Antibody recognition of nucleoside diphosphate kinase

The target is nucleoside diphosphate kinase: MLEKTLLIIKPDGVKRKLIGEIIKRVENKNLNIIEMKMERVTLAKAEAHYEVHKEKPFYKGLIEFITSGPVVLMVVEGENAIEIIRHLAGETSPTKALPGTIRGDFSLDILENVVHTSDSKENADKEIKNFFK

The starting antibody Fv, numbered sequentially along each chain, is: VH: QVQLVQSGAEVKKPGSSVKVSCKASGGTFKNYKDSWVRQAPGQGLEYLGWINNTDDYEKYNEKFKGRVTITADKSTSTAYMELSSLRSEDTAVYYCARQVKPRWGSLFTIEYWGQGTMVTVSS VL: DVVMTQSPLSLPVTLGQPASISCRSSQSLQFDPDDTFLYWFQQRPGQSPRRLIYKASNRASGVPDRFSGSGSGTDFTLKISRVEAEDVGVYYCMQQFESPWTFGQGTKLEIK

Every structure and binding outcome described here is computed rather than measured.

Round 1. The model predicts that heavy Y57Q with light F31M/D34Y greatly impairs binding relative to the starting design, which remains the reference. In that design, heavy Tyr57 lies against target Asp12, Lys15 and Arg16 and hydrogen-bonds to Glu112. Light Phe31 covers target Thr92, Ser93 and Ile110, while light Asp34 forms a salt bridge with target Lys96. The variant cannot be placed reliably, so its contacts are unknown. Losing either ring or the charge could be responsible.

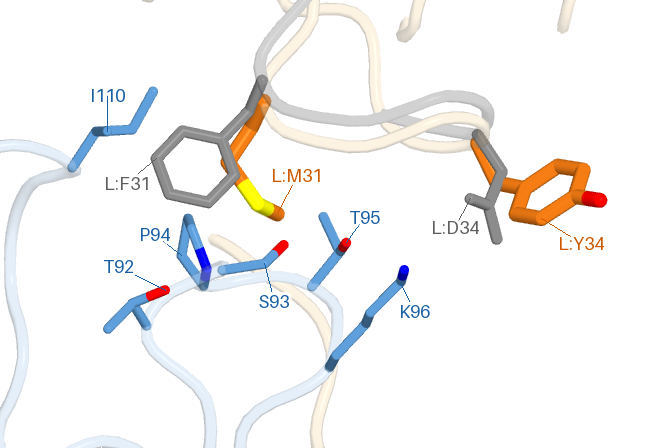
Light F31M/D34Y is overlaid on the earlier pose near target Ser93, Lys96 and Ile110, with old side chains gray, new ones orange and target residues blue. Dashes in these pictures mark polar contacts in a single prediction; the text goes by what most predictions agree on, which may be fewer bonds.

Round 2. For heavy N52H with light P33D, predicted binding improves, and this variant becomes the reference. Heavy His52 rests against target Leu108, as asparagine did, and its ring may offer the leucine a broader surface. Light position 33 has no lasting contact before or after, while neighboring light Asp32 loses a salt bridge to target Lys96. The contacts do not clearly explain the gain or assign it to either swap.

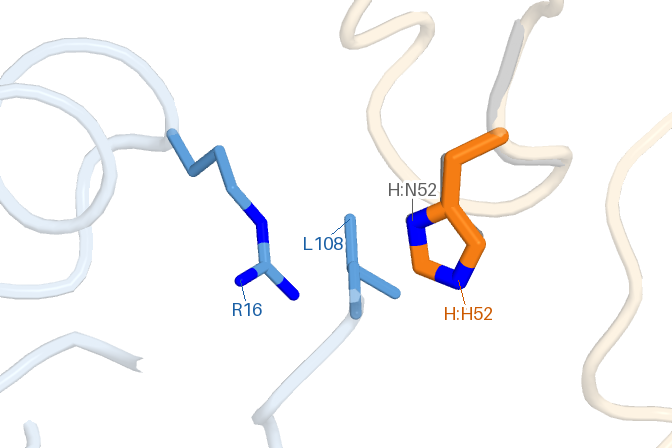
Heavy N52H is shown beside target Arg16 and Leu108.

Round 3. Carrying heavy W50Q/G105R and light K55R, the binder forms a modelled interaction that roughly matches that of the reference, which is retained. Heavy Gln50 gives up the tryptophan's contact with target Leu108. Heavy Arg105 meets target Leu98, whereas glycine made a backbone hydrogen bond to target Thr95, a residue that light position 55 continues to graze. Elsewhere, heavy Lys59 gains a salt bridge to target Asp109, and contacts with target Pro94 are lost. Gains and losses may cancel.

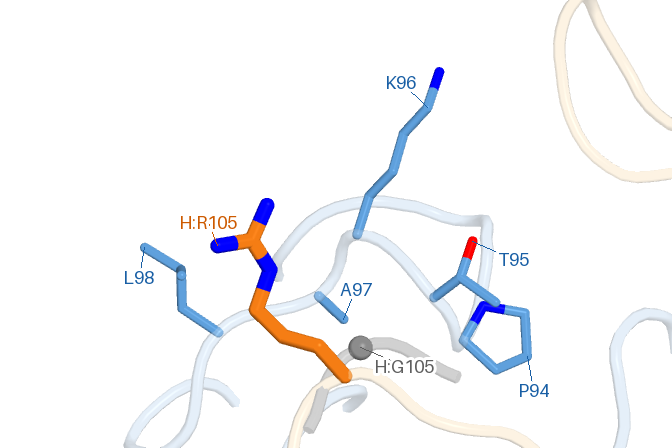
Heavy G105R appears with the target stretch from Pro94 to Leu98.

Round 4. Against the reference, heavy H52N/W104N with light F97L is predicted to make a poorer binder, and is not kept. Heavy Asn52 hydrogen-bonds to target Glu112 instead of meeting Leu108, heavy Asn104 loses the tryptophan's contact with target Pro99, and light Leu97 touches target Pro57 and Phe58 rather than Phe58 and Ile110. The binder also shifts. Despite some new contacts, heavy Lys33 and Trp50 release target Leu108, and heavy Asp55 loses its salt bridge to target Arg16. This rearrangement may account for the decline.

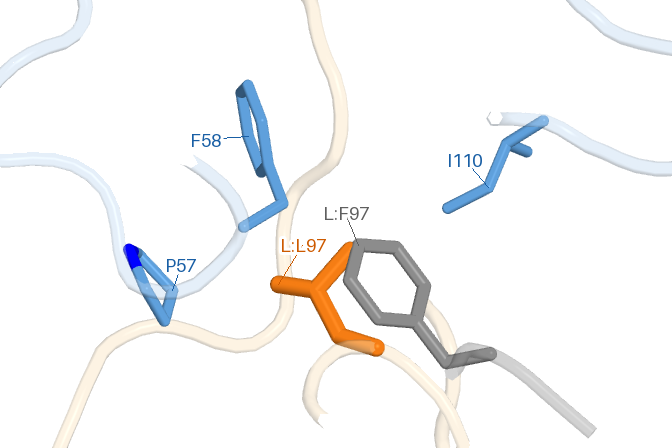
Light F97L is drawn with target Pro57, Phe58 and Ile110.

Round 5. With heavy K33H/R103Y/L107G, the antibody is expected to bind far more loosely, and the reference stands. Before the swaps, heavy Lys33 hydrogen-bonds to the backbone of target Leu108, heavy Leu107 sits against target Pro94, and heavy Arg103 has no steady partner. No dependable pose emerges afterward. Histidine lacks lysine's reach and glycine has no side chain to pack, so both are plausible causes, though neither is tested alone.

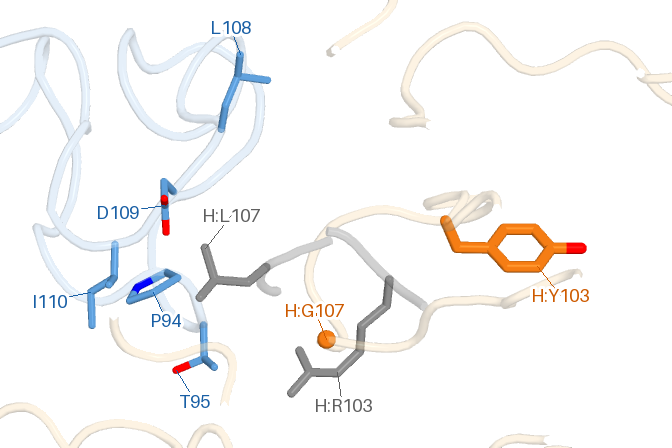
Heavy R103Y/L107G is overlaid on the earlier pose near target Pro94, Thr95 and Leu108 to Ile110.

Round 6. The prediction for heavy Y57I/L107Q is greatly impaired binding, so both swaps are dropped. In the reference, heavy Tyr57 spans target Asp12, Lys15, Arg16 and Leu108 and hydrogen-bonds to Glu112, while heavy Leu107 covers target Pro94. The variant's placement is too uncertain to give contacts. Isoleucine may be a poor substitute for a broad ring, and polar glutamine may suit the proline less well than leucine does.

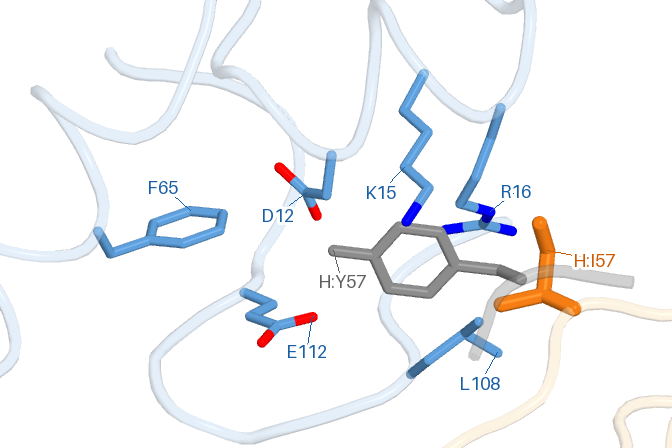
Heavy Y57I is shown among target Asp12, Lys15, Arg16, Leu108 and Glu112.

Round 7. For heavy W104N with light F37L/F97L, computed binding improves, giving a new reference. Heavy Asn104 gives up target Pro99. Light Leu37 keeps target Ile110 but loses Pro94, which light Phe31 picks up. Light Leu97 loses target Phe58 and only brushes Ile110, and heavy Tyr57 loses its hydrogen bond to target Glu112. These thinner contacts do not explain the gain. Because round 4 shares two of the swaps, the difference points to keeping heavy His52, adding light Leu37, or both.

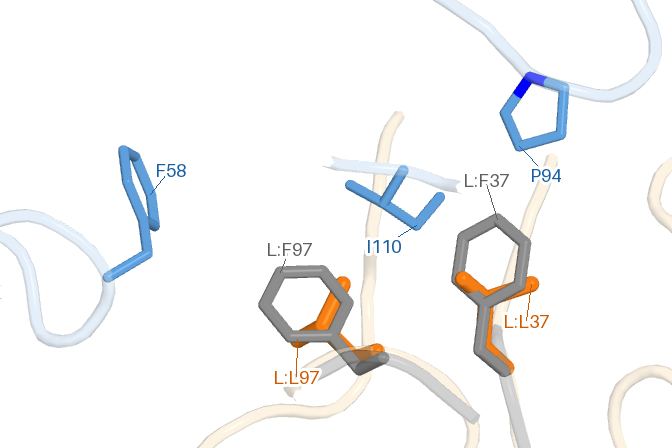
Light F37L/F97L appears with target Phe58, Pro94 and Ile110.

Round 8. Carrying heavy H52N and light W101Y, the binder forms a weaker predicted interaction than the reference, which stays in place. Heavy Asn52 still meets target Leu108. Light Tyr101 packs against target Asp109 and hydrogen-bonds to it, where tryptophan made only glancing contact. However, heavy Leu107 loses target Asp109 and light Lys55 loses target Thr95. An added hydrogen bond evidently does not guarantee a net gain.

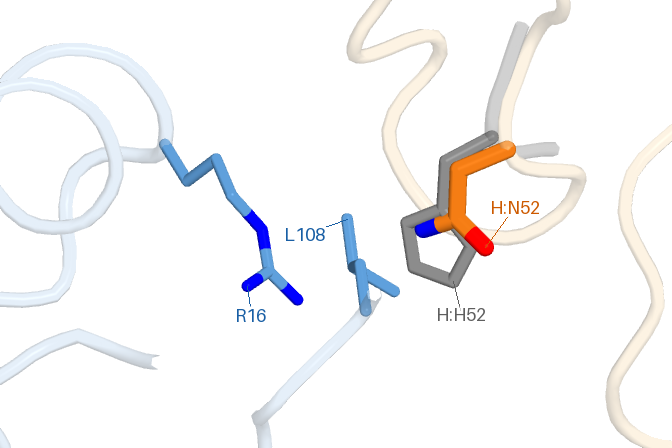
Heavy H52N is drawn beside target Arg16 and Leu108.

Round 9. Against the reference, heavy D56G/P102I is predicted to leave binding about unchanged, and the pair is not adopted. Neither position holds a steady contact before or after, although heavy Tyr57 regains its hydrogen bond to target Glu112. The lack of direct contact probably explains why such different side chains are tolerated.

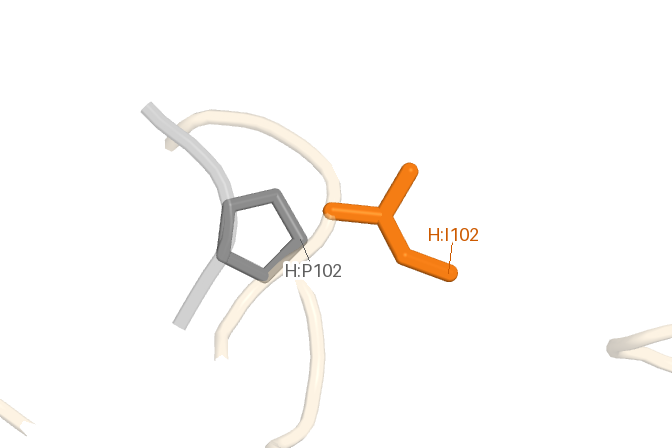
Heavy P102I is shown with no target residue close enough to draw.

Round 10. With heavy D56G and light Q96N/W101N, the antibody is expected to bind far more loosely, so the reference holds. Heavy position 56 still has no steady partner. Light Asn96 grazes target Ile110, but light positions 96 and 101 both lose their faint contact with target Asp109, and heavy Leu107 leaves that residue too. Heavy Tyr57 trades packing against target Glu112 for a hydrogen bond. Since heavy D56G is tolerated in round 9, suspicion falls on the light swaps, whose smaller side chains may support the surrounding loops less well.

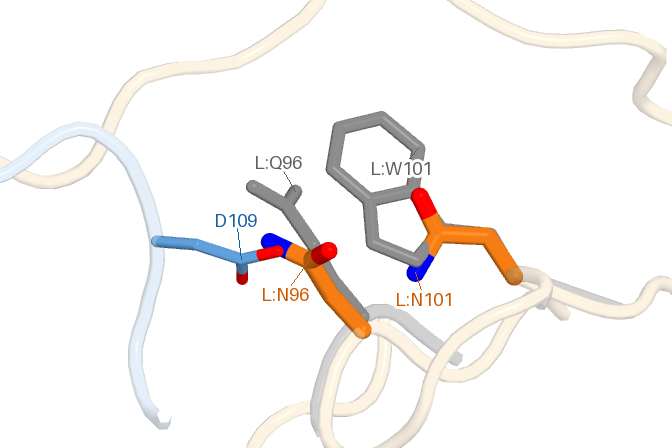
Light Q96N/W101N appears next to target Asp109.

Round 11. The model gives heavy W50K/K59H with light E98F greatly impaired binding, and the set is discarded. Heavy Lys50 forms salt bridges with target Asp109 and Glu112, replacing tryptophan's packing against Leu108 and Glu112. Heavy His59 loses the lysine's salt bridge and scarcely reaches target Glu112. Light Phe98 covers target Pro57 and Phe58, where glutamate only brushed Pro57. Heavy Glu58 also gains a salt bridge to target Lys15. The new charge pairs, which must compete with water, may not repay the lost interactions.

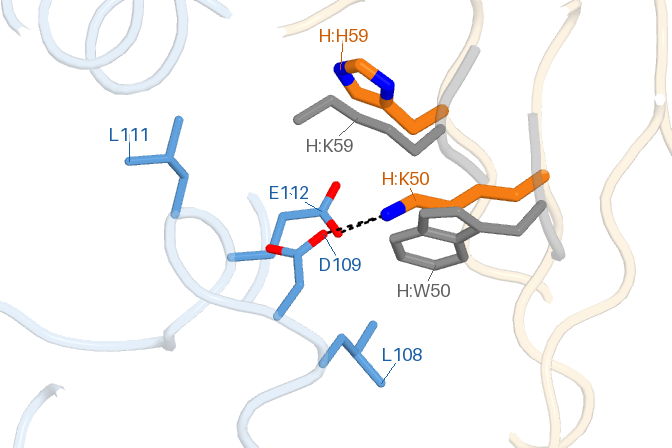
Heavy W50K/K59H is drawn with target Leu108, Asp109, Leu111 and Glu112.

Round 12. For heavy P102I with light Q96R/E98V, predicted binding improves, and all three swaps enter the reference. Light Val98 settles against target Pro57, which glutamate only skimmed, and neighboring light Leu97 gains target Phe58. Light Arg96 loses glutamine's marginal contacts, and heavy position 102 still has no steady partner. Light Phe31 and Lys55 release target Pro94 and Thr95, respectively. A better nonpolar fit at target Pro57 and Phe58 is a reasonable inference, but the valine's effect is not isolated.

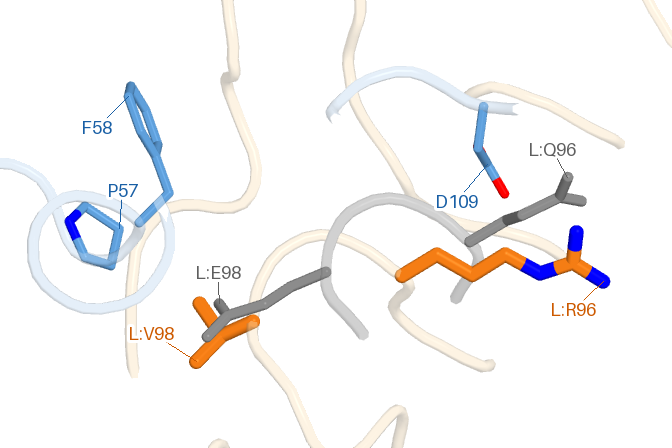
Light Q96R/E98V is shown near target Pro57, Phe58 and Asp109.

Round 13. Carrying heavy D55Q and light D35G, the binder forms a far weaker modelled interaction, and the reference is kept. Heavy Gln55 still lies against target Arg16, but a hydrogen bond replaces the aspartate's salt bridge. Light Gly35 loses the contact with target Ile110, and heavy Leu107 leaves target Pro94. Lost charge pairing, a more flexible light-chain loop, or both could explain the result.

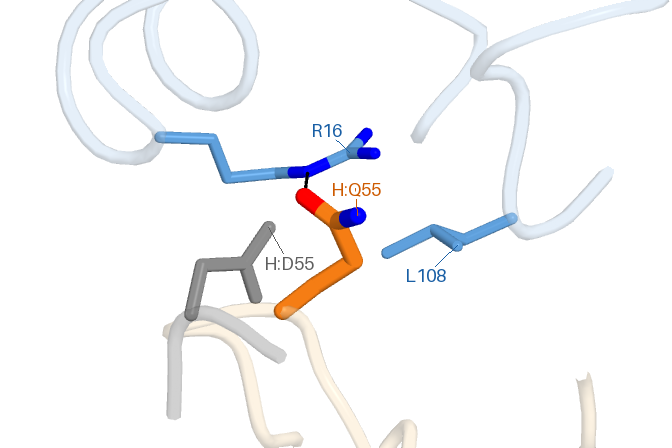
Heavy D55Q appears beside target Arg16 and Leu108.

Round 14. Against the reference, heavy H52N with light V98L/W101N is predicted to make a far poorer binder, and is set aside. Heavy Asn52 only grazes target Leu108, light Leu98 skims target Pro57 and Phe58 without valine's close fit to the proline, and light Asn101 loses a faint contact with target Asp109. Heavy Trp50 and light Gln27 also release target Glu112 and Pro57, respectively. Packing seems to loosen at several places together.

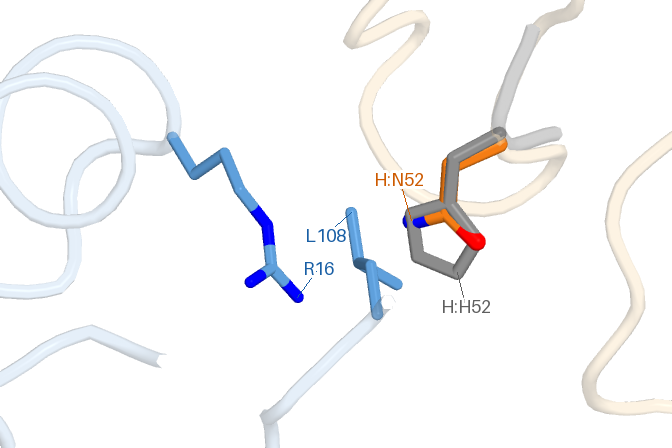
Heavy H52N is shown with target Arg16 and Leu108.

Round 15. With heavy Y57K/N104K and light D35H, the antibody is expected to bind far more loosely, leaving the reference unchanged. The swaps replace the broadly packed heavy Tyr57, heavy Asn104 at the edge of target Pro99, and light Asp35 against target Ile110. No trustworthy pose results. Lysine at heavy position 57 removes the ring and may be repelled by target Lys15 and Arg16, although the other swaps could contribute.

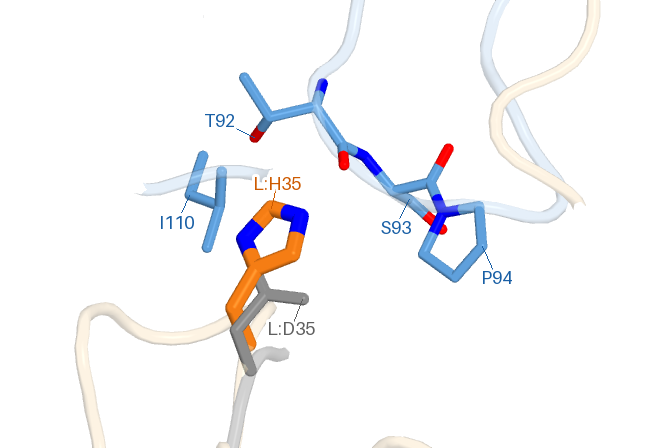
Light D35H is drawn with target Thr92, Ser93, Pro94 and Ile110.

The best design is that of round 12, carrying heavy N52H/P102I/W104N and light P33D/F37L/Q96R/F97L/E98V. It has a confidently modelled interface and is predicted to bind far better than the start. Its sequence is: VH: QVQLVQSGAEVKKPGSSVKVSCKASGGTFKNYKDSWVRQAPGQGLEYLGWIHNTDDYEKYNEKFKGRVTITADKSTSTAYMELSSLRSEDTAVYYCARQVKIRNGSLFTIEYWGQGTMVTVSS VL: DVVMTQSPLSLPVTLGQPASISCRSSQSLQFDDDDTLLYWFQQRPGQSPRRLIYKASNRASGVPDRFSGSGSGTDFTLKISRVEAEDVGVYYCMQRLVSPWTFGQGTKLEIK

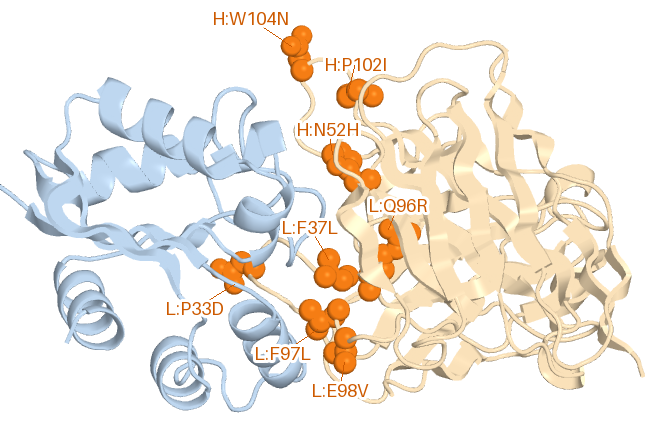
The final complex shows the target in pale blue and the binder in pale orange, with side chains that differ from the start as orange spheres.

The predictions favor a binder that surrounds target Leu108 with rings, here heavy Trp50, His52, Tyr57 and Phe108. Every variant that replaces heavy Tyr57 or reverts heavy His52 fares worse, though always alongside other swaps, whereas losing heavy Trp50 is tolerated in one combination. Complementary charges border this center: heavy Asp55 pairs with target Arg16, heavy Lys59 with target Glu112, and heavy Lys33 with target Asp109, while also bonding to the Leu108 backbone. Farther along, light Asp34 pairs with target Lys96.

On the target's other nonpolar surfaces, the predictions favor heavy Leu107 at Pro94, light Phe31 and Leu37 at Ile110, and light Leu97 and Val98 at Phe58 and Pro57. Heavy positions 56 and 102 appear tolerant. The combinations to avoid are those that neutralize the salt bridges, trade central rings for lysine, cut contacting side chains back to glycine, or shrink light Trp101 to asparagine.